Target, an ANTAR domain-containing protein from Actinomycetota: MENREIELGTVEEASVAVARLLAVTHATYERRAQLEHALQSRIAIEQAKGVVAERYGLDLDDAFQLIRRAARTNRMKLHDLVGAIKPGEPSPPELVAVVSDGESV

Starting nanobody: EVQLLESGGGEVQPGGSLRLSCAASGFTYDNYTQSWYRQAPGKQREWVSHIKTDGTINYAESVKGRFTISRDNAKNTLYLQMSSLRAEDTAVYYCARILTDSGGFYLVWGQGTLVTVKP

Predicted starting complex, target first:
């Protein structure tokens, strides 16, 4: 009887530990998915900044300001414009328009 | 008002040289990196070179070793010395200034000067 009670208590302790492990594992997967999404979004922005900086001879901060201005002027989500800025492809029209917005004399 | 006027373009043979000038007047802003861009027919305008306010000079890879940017602050003039010219250098060349305001930044352009490298 004592051996069976100890064995049942050990099974209950193991069951609680398994349930806790499953809960922690589930929360960890959810957090990882959130962090991966944030990272992929940041990677896309940084890639677009690099492309624009190289293409137009700008530092990264100015390249980002140009992209933000292009998105704002065209009422686009930043992410949508960022996705259209690709190495080896011409600049999207929304970006070209903002670059050409300067005064010609 | 900021005004920029490019000059010095023309026709040259491959391997030839030209010196472009950009006279500037009417500055009212502090942020004025001085730049050259070019636009070949049917292509988007591309950056060539700049001098930043701190004196840092950079060149596009396609022109390194062949083009030299300089300025004369007393004349408020920007220069681009082009040598070893190639057919692919044919373009309208623009000088530009970077301006920043509350709405973002702008590139202010001159009217451009045509450089033609005949094959």
């Amino acid at each position: 009887m004592e051996n069976r009670e100890i064995e049942l208590g050990t099974v209950e302790e193991a069951s609680v530990a398994v349930a806790r492990l499953l809960a922690v594992t589930h929360a960890t997967y959810e957090r990882r998915a959130q962090l991966e999404h944030a990272l992929q979004s940041r990677i896309a922005i940084e890639q677009a900044k690099g492309v624009v900086a190289e293409r137009y001879g700008l530092d990264l901060d100015d390249a980002f300001q140009l992209i933000r201005r292009a998105a704002r002027t065209n009422r686009m989500k930043l992410h949508d414009l960022v996705g259209a800025i690709k190495p080896g492809e011409p600049s999207p029209p929304e970006l070209v328009a903002v670059v050409s917005d300067g005064e010609s004399v | 008002e900021v005004q920029l006027l490019e000059s010095g373009g023309g026709e040259v043979q491959p391997g030839g040289s030209l010196r472009l000038s950009c006279a500037a007047s009417g500055f009212t802003y502090d942020n004025y990196t001085q730049s050259w861009y070019r636009q070949a027919p049917g292509k988007q305008r591309e950056w060539v070179s700049h001098i930043k306010t701190d004196g840092t000079i950079n060149y596009a890879e396609s022109v390194k070793g062949r083009f030299t940017i300089s300025r004369d602050n007393a004349k408020n003039t920007l220069y681009l010395q082009m040598s070893s010219l190639r057919a692919e250098d044919t373009a309208v060349y623009y000088c530009a200034r970077i301006l920043t305001d509350s709405g973002g930044f702008y590139l202010v352009w001159g009217q451009g000067t045509l450089v033609t490298v005949k094959p």

The site covers the target's largely helical stretch from Tyr56 to Arg69, a loop at Pro90 and Ser91, and the C-terminal region around Val99. The binder's framework residues Tyr37, Gln44, Trp47 and Trp109 meet this surface, along with His50 in CDR2 and part of CDR3. Numbering is sequential along each chain and follows no antibody scheme.

Every structure and binding outcome here is computed, and none is measured. Each design is made from the best one so far, called the template, and compared with it.

## Design 1

The binder is changed by G103D/F105R/Y106K, with no net effect predicted for binding. Arg105 trades phenylalanine's packing on target Leu58 and Leu66 for salt bridges to target Asp61 and Asp62. Lys106 puts a positive charge beside target Arg69, which also gains a salt bridge from binder Asp101. Gains and costs may cancel, and the template stays.

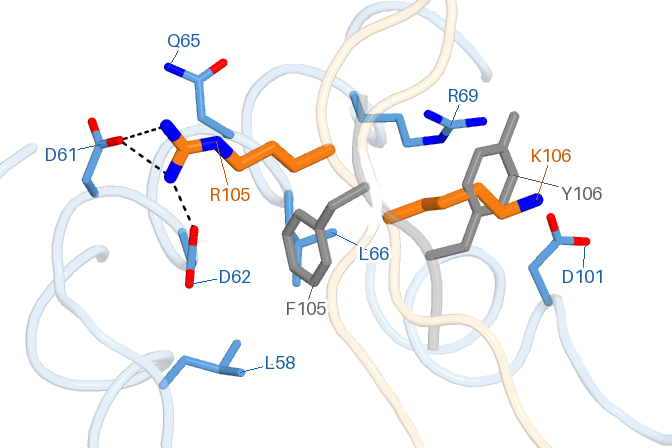
F105R and Y106K near target Asp61, Asp62 and Arg69, with old side chains gray, new ones orange and target residues blue. Dashes in these pictures mark polar contacts in a single prediction; the description keeps to bonds found in a majority of the models.

## Design 2

Given I98L/D101I/Y106L, the binder is expected to bind better. Position 106 moves its packing from target Arg69 to Glu103. Leu98 only grazes target Leu58 and Asp62, and binder position 101 has no stable contact before or after. These small shifts do not clearly explain the gain. This design becomes the template.

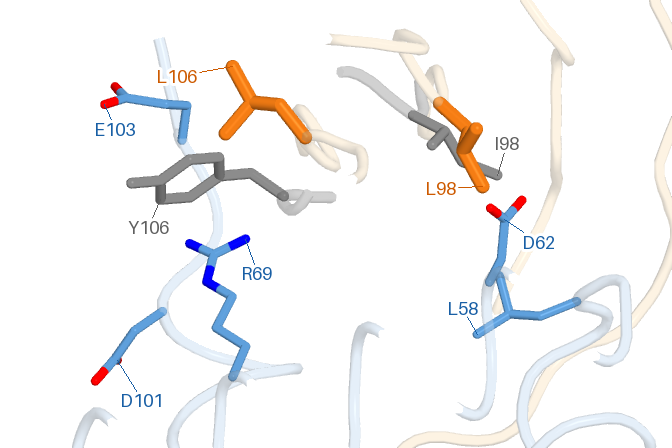
Y106L and I98L with target Leu58, Asp62, Arg69 and Glu103.

## Design 3

The H50Y/L98F/F105V variant is predicted to reduce affinity sharply. In the template, His50 hydrogen-bonds to the backbone of target Gly57, and Phe105 lies against target Asp62, Gln65 and Leu66. The variant cannot be placed reliably on the target, so the fate of these contacts is unknown.

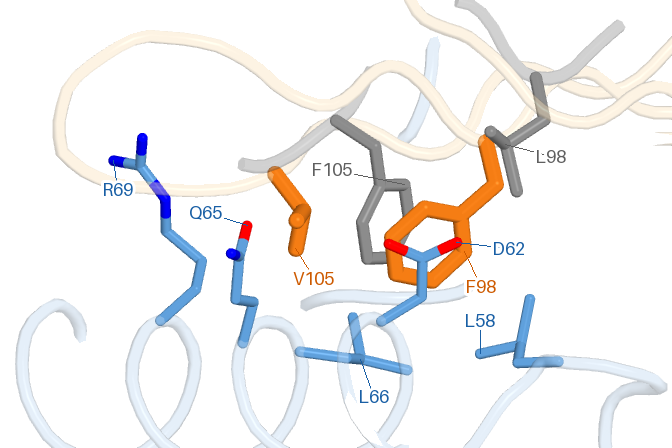
F105V and L98F beside target Leu58, Asp62, Gln65 and Leu66.

## Design 4

The mutations are K52H/L107K/V108N, and a large predicted loss of binding follows. No dependable complex emerges. Histidine, shorter and mostly neutral, is unlikely to preserve the salt bridge from Lys52 to target Asp59, and making two hydrophobic CDR3 residues polar may add to the cost.

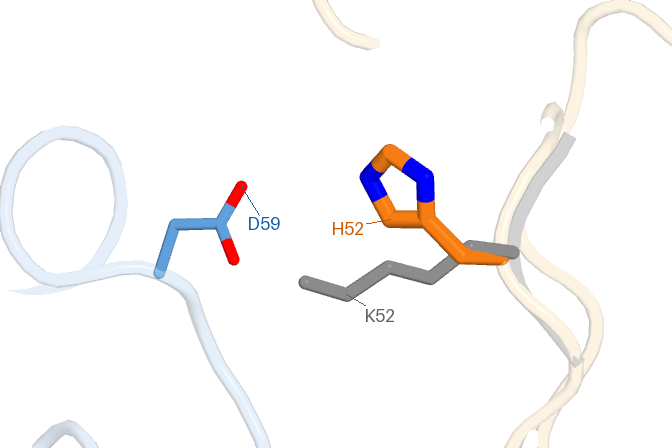
K52H near target Asp59, with the variant laid onto the template's pose.

## Design 5

With T56S/G104W/L106F, the binder is expected to bind far worse. Of the three original residues, only Leu106 has a steady contact, against target Glu103. The new binding mode is uncertain, but two added aromatic rings and the loss of a flexible glycine could reshape CDR3.

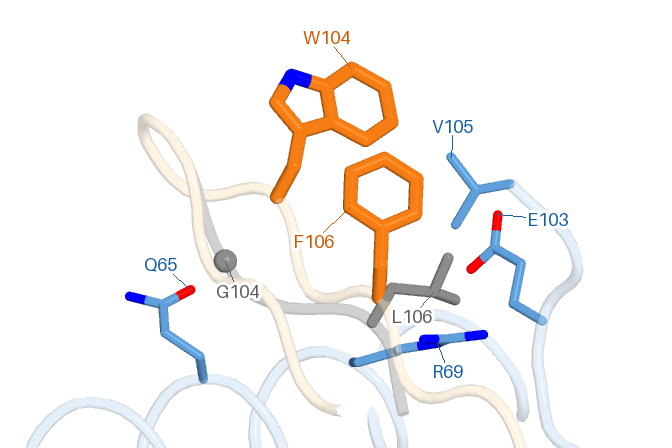
L106F and G104W with target Gln65, Arg69 and Glu103.

## Design 6

The H50L/F105N/V108K variant is modelled as strongly affinity-reducing, and its position on the target is unresolved. Leucine cannot make the side-chain hydrogen bond that His50 offers target Gly57, and asparagine gives target Leu66 little nonpolar surface. Either could contribute.

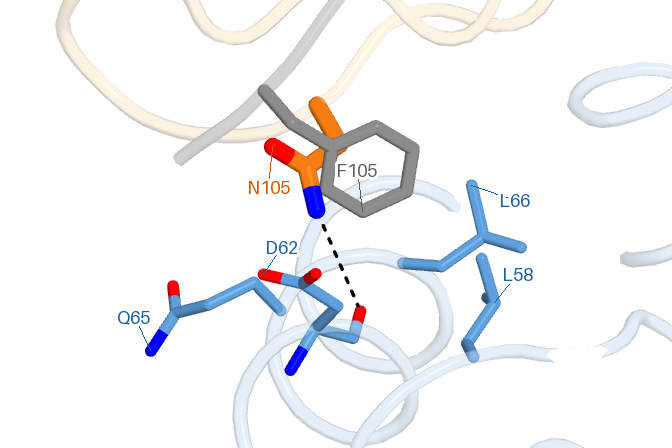
F105N among target Leu58, Asp62, Gln65 and Leu66.

## Design 7

The binder takes L98V/G103A/L107V, and predicted binding is severely impaired. In the template, Leu98 and Gly103 only brush the target, while Leu107 pairs its backbone with that of target Glu103. With no credible model of the new complex, the contacts cannot explain why such modest mutations cost so much.

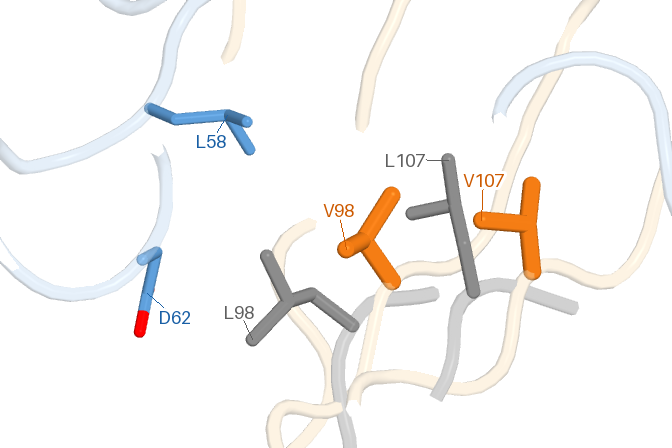
L107V and L98V with target Leu58 and Asp62.

## Design 8

If the binder is given H50Y/G104S/V108H, it is predicted to bind worse. Gly104 and Val108 have little contact to lose, whereas the longer tyrosine may not reproduce the bond from His50 to target Gly57. The variant's placement is too uncertain to confirm this.

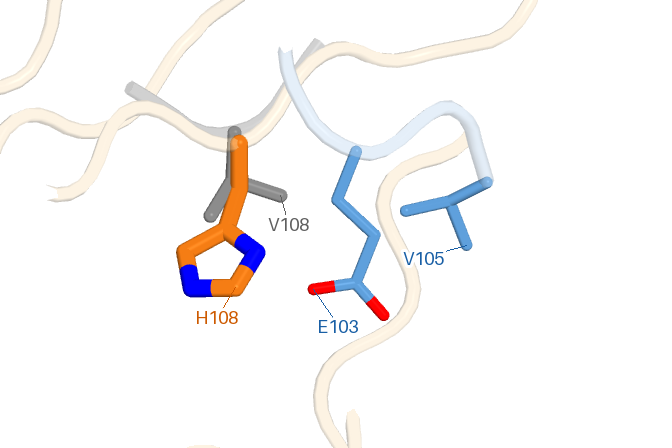
V108H beside target Glu103 and Val105.

## Design 9

The G104P/F105H/V108K variant lowers computed affinity. Lys108 gains a salt bridge to target Glu103, and the Pro104 backbone bonds to target Arg69. However, His105 loses phenylalanine's packing on target Asp62, Gln65 and Leu66, and binder Gln44 leaves target Val96. The new contacts apparently fail to repay the lost packing.

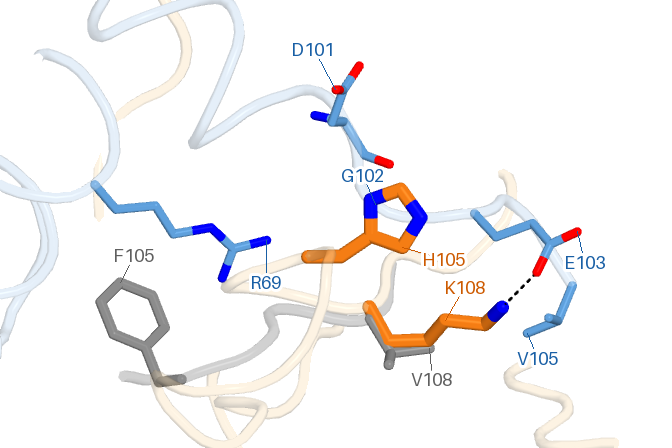
F105H and V108K near target Arg69 and Glu103, with the old binder laid onto the new pose.

## Design 10

The binder is changed by K52L/G104Y/L107V, and modelled binding falls steeply. Leucine at 52 removes the charge that pairs with target Asp59, a plausible cost. No trustworthy pose results, and the effects of the three mutations cannot be separated.

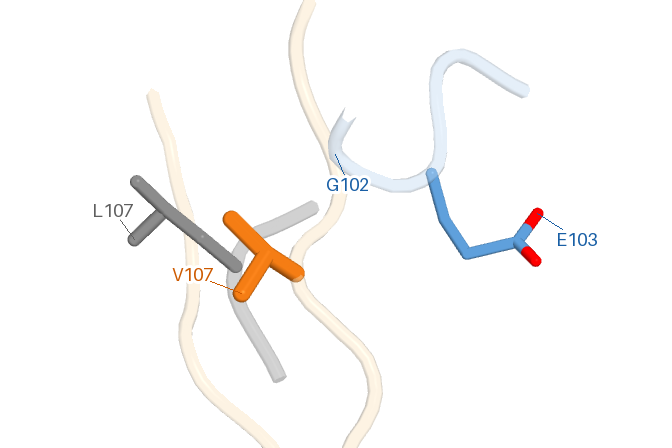
L107V near target Gly102 and Glu103, with the variant laid onto the template's pose.

## Design 11

Given F105V/L106Y/L107F, the binder is predicted to bind better. Val105 packs only on target Asp62 but keeps the backbone bond to target Arg69, against which Tyr106 now rests. Phe107 exchanges a backbone bond with target Glu103 for packing on target Leu66 and Val99, and binder Leu98 settles against target Leu58. The ring at 107 may cover hydrophobic surface vacated at 105. All three mutations enter the template.

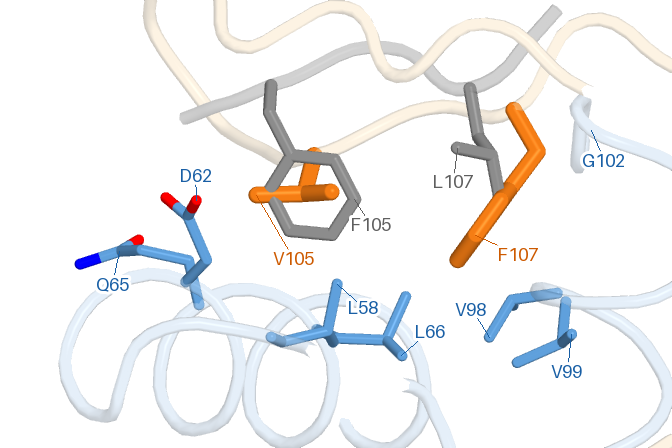
F105V and L107F with target Leu58, Asp62, Leu66 and Val99.

## Design 12

The G104W/V105F/Y106L variant has much lower predicted affinity. Trp104 packs on target Arg69 and Phe105 reaches target Leu66, but Leu106 finds no lasting partner and binder Leu98 loses its packing on target Leu58. Phe105 and Leu106 both belong to the previous template, so crowding alongside Trp104 and Phe107 is a possible cause.

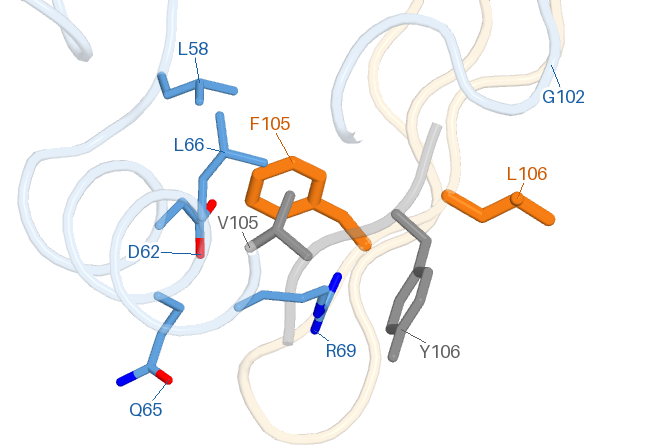
V105F and Y106L with target Asp62, Leu66 and Arg69.

## Design 13

The mutations are L98V/Y106M/F107Y, and a major impairment of binding is predicted. They alter the side chains resting on target Leu58, Arg69, Leu66 and Val99, and no well-defined complex remains. A shorter residue at 98 and a hydroxyl facing nonpolar surface at 107 could both be unfavorable.

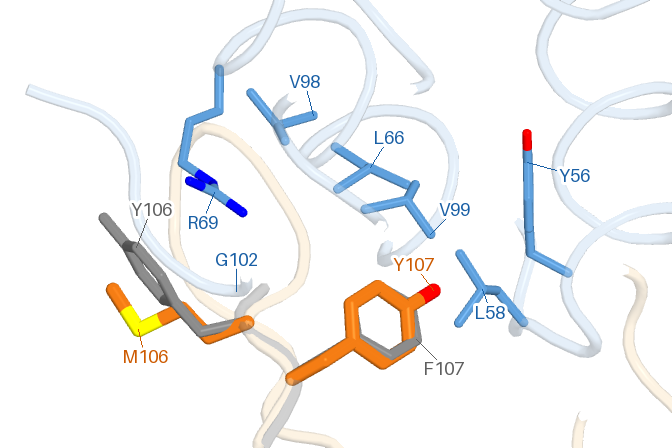
Y106M and F107Y near target Leu66, Arg69 and Val99, with the variant laid onto the template's pose.

## Design 14

With Q34D/G104Y/F107I, the binder is expected to bind better. Where Gly104 only skims target Gln65, Tyr104 packs against and hydrogen-bonds to both target Arg69 and Glu103. Ile107 gives up the ring's packing but restores backbone pairing with target Glu103, and position 34 stays without steady contact.

Elsewhere, binder Val2 engages target Val105, and the binder's Gly103 backbone bonds to target Gln65. Binder Tyr106 leaves target Arg69, and binder Trp47 loses a backbone bond to target Arg55. Tyr104 plausibly helps, although its presence in design 10 shows that it is not enough in every setting. This design becomes the template.

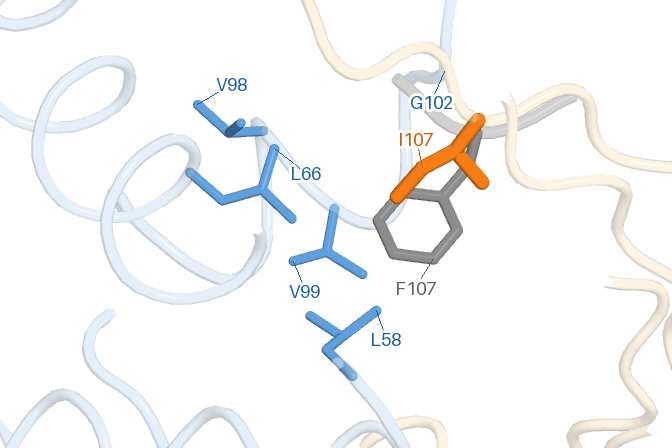
F107I beside target Leu58, Leu66 and Val99.

## Design 15

The L98A/Y104V/Y106Q variant is computed to weaken affinity greatly, and it has no reliable docked arrangement. Valine lacks the reach and hydroxyl of Tyr104, while glutamine replaces the ring that Tyr106 lays on target Glu103 and Val105. Alanine at 98 may also leave a gap.

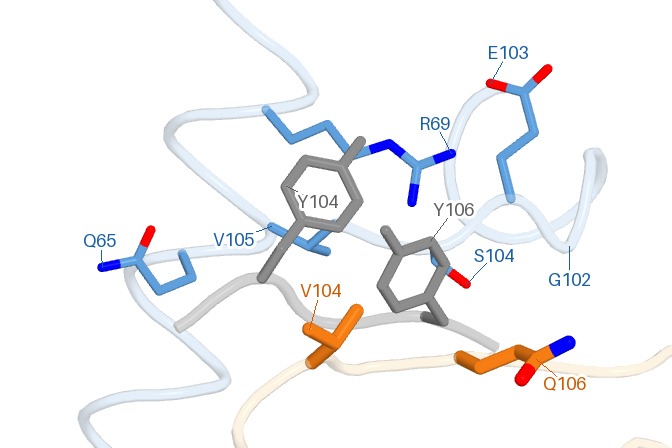
Y104V and Y106Q with target Arg69, Glu103 and Val105.

## Design 16

The binder takes Y104P/Y106F/I107F, and predicted binding drops sharply. Phe107 regains target Leu66 and Val99, and Phe106 packs on target Arg69 and Val105, but Pro104 keeps none of tyrosine's contacts. The CDR3 backbone bonds to target Gln65 and the packing of binder Val2 also go. These losses seem to outweigh the added aromatic packing.

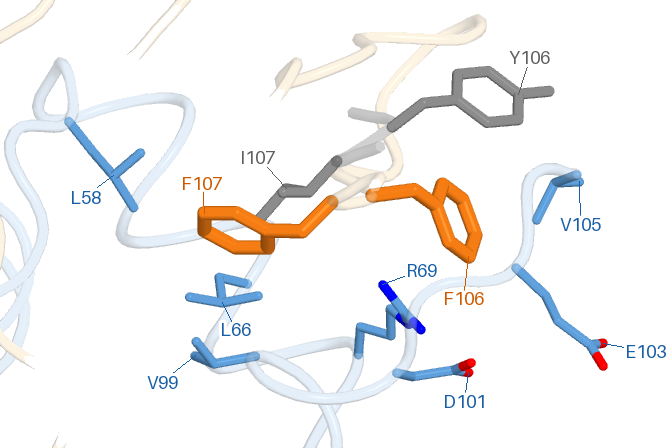
I107F and Y106F with target Leu66, Arg69, Val99 and Val105.

## Design 17

If given L98A/Y104R/Y106Q, the binder is expected to bind far worse. Arginine could in principle pair with target Glu103, but it would also bring a like charge near target Arg69. The pose is indeterminate, and the two mutations shared with design 15 could equally be responsible.

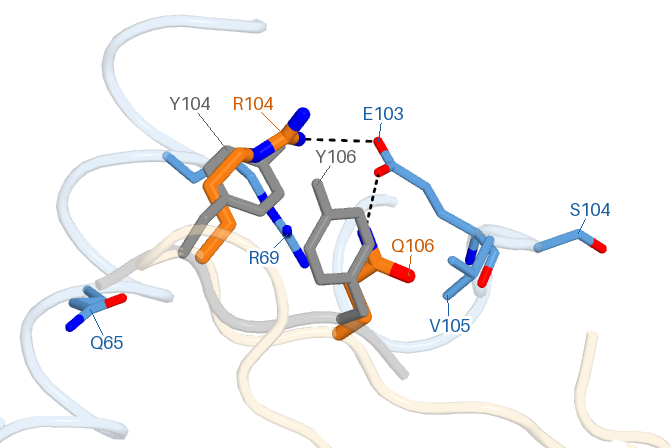
Y104R and Y106Q near target Arg69, Glu103 and Val105.

## Design 18

The T56S/Y104D/Y106F variant is predicted to be strongly affinity-reducing. Asp104 merely grazes target Arg72 and no longer bridges target Arg69 and Glu103. Phe106 shifts from the target's tail to its Arg69, and binder position 56 still has no steady contact. Binder Val2 releases target Val105, and binder Gly103 loses its bond to target Gln65, suggesting a wider loosening.

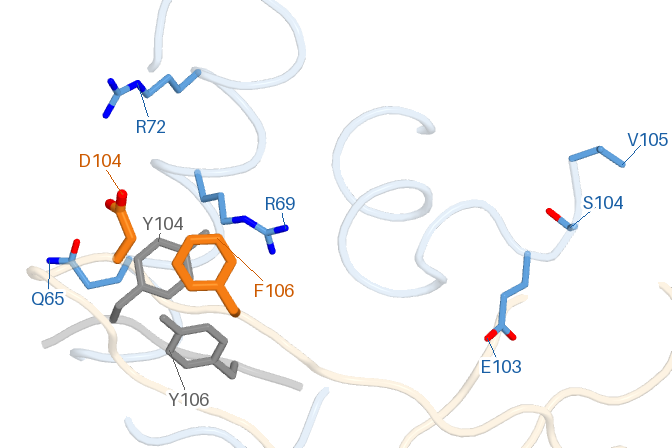
Y104D and Y106F with target Arg69, Arg72, Glu103 and Val105.

## Design 19

The binder is changed by H50R/Y104G/I107L, and a large loss in modelled binding follows. Arg50 keeps the bond to target Gly57 and adds a salt bridge to target Asp59. However, Gly104 makes no stable contact, Leu107 loses backbone pairing with target Glu103, and the backbone bonds to target Gln65 disappear. The extra charge pair apparently cannot offset a less engaged CDR3.

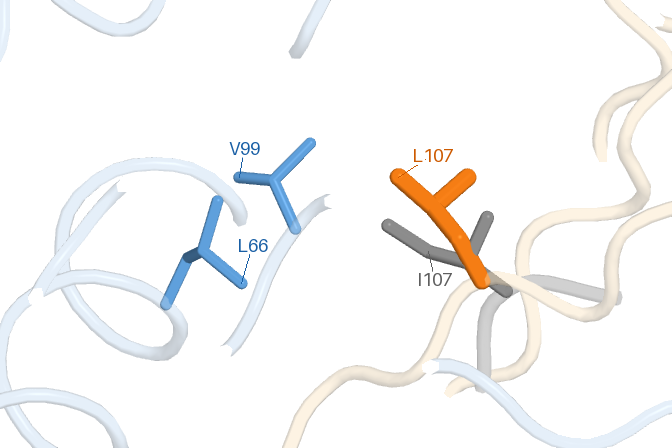
I107L beside target Leu66 and Val99.

## The best design and what the target wants

Design 14 is the best overall, with a confidently modelled interface and far better predicted binding than the start. It differs from the start by Q34D/I98L/D101I/G104Y/F105V/L107I.

Its sequence: EVQLLESGGGEVQPGGSLRLSCAASGFTYDNYTDSWYRQAPGKQREWVSHIKTDGTINYAESVKGRFTISRDNAKNTLYLQMSSLRAEDTAVYYCARLLTISGYVYIVWGQGTLVTVKP

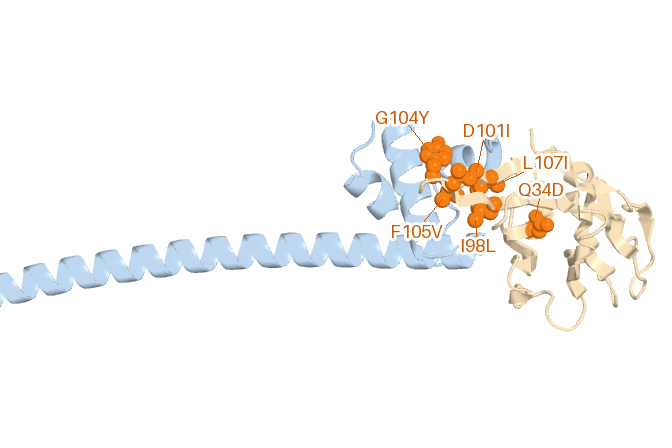
The whole final complex, with the target pale blue, the binder pale orange and side chains that differ from the start as orange spheres.

The predictions favor a binder that uses framework, CDR2 and CDR3 together, though preferences at single positions are inferences because the mutations come in groups. The binder's aromatic Tyr37 and Trp47 cover target Tyr56, Trp109 covers target Val99 and Ser100, Gln44 meets target Pro90 and Ser91, and Val2 holds target Val105. In CDR2, the favored residues are His50, hydrogen-bonding to the backbone of target Gly57, and positively charged Lys52, opposite target Asp59.

In CDR3, the favored combination has tyrosine at 104, whose ring and hydroxyl suit both packing and hydrogen bonding with target Arg69 and Glu103. A compact hydrophobic Val105 sits against target Asp62, Gln65 and Leu66, Tyr106 lies on the target's tail, and hydrophobic Ile107 pairs its backbone with target Glu103.

The predictions disfavor designs that replace binder His50, Lys52, Leu98 or an established Tyr104, put polar residues at 108, or crowd large rings into 104, 105 and 107 together. Extra salt bridges bring no predicted gain here when packing is lost alongside them.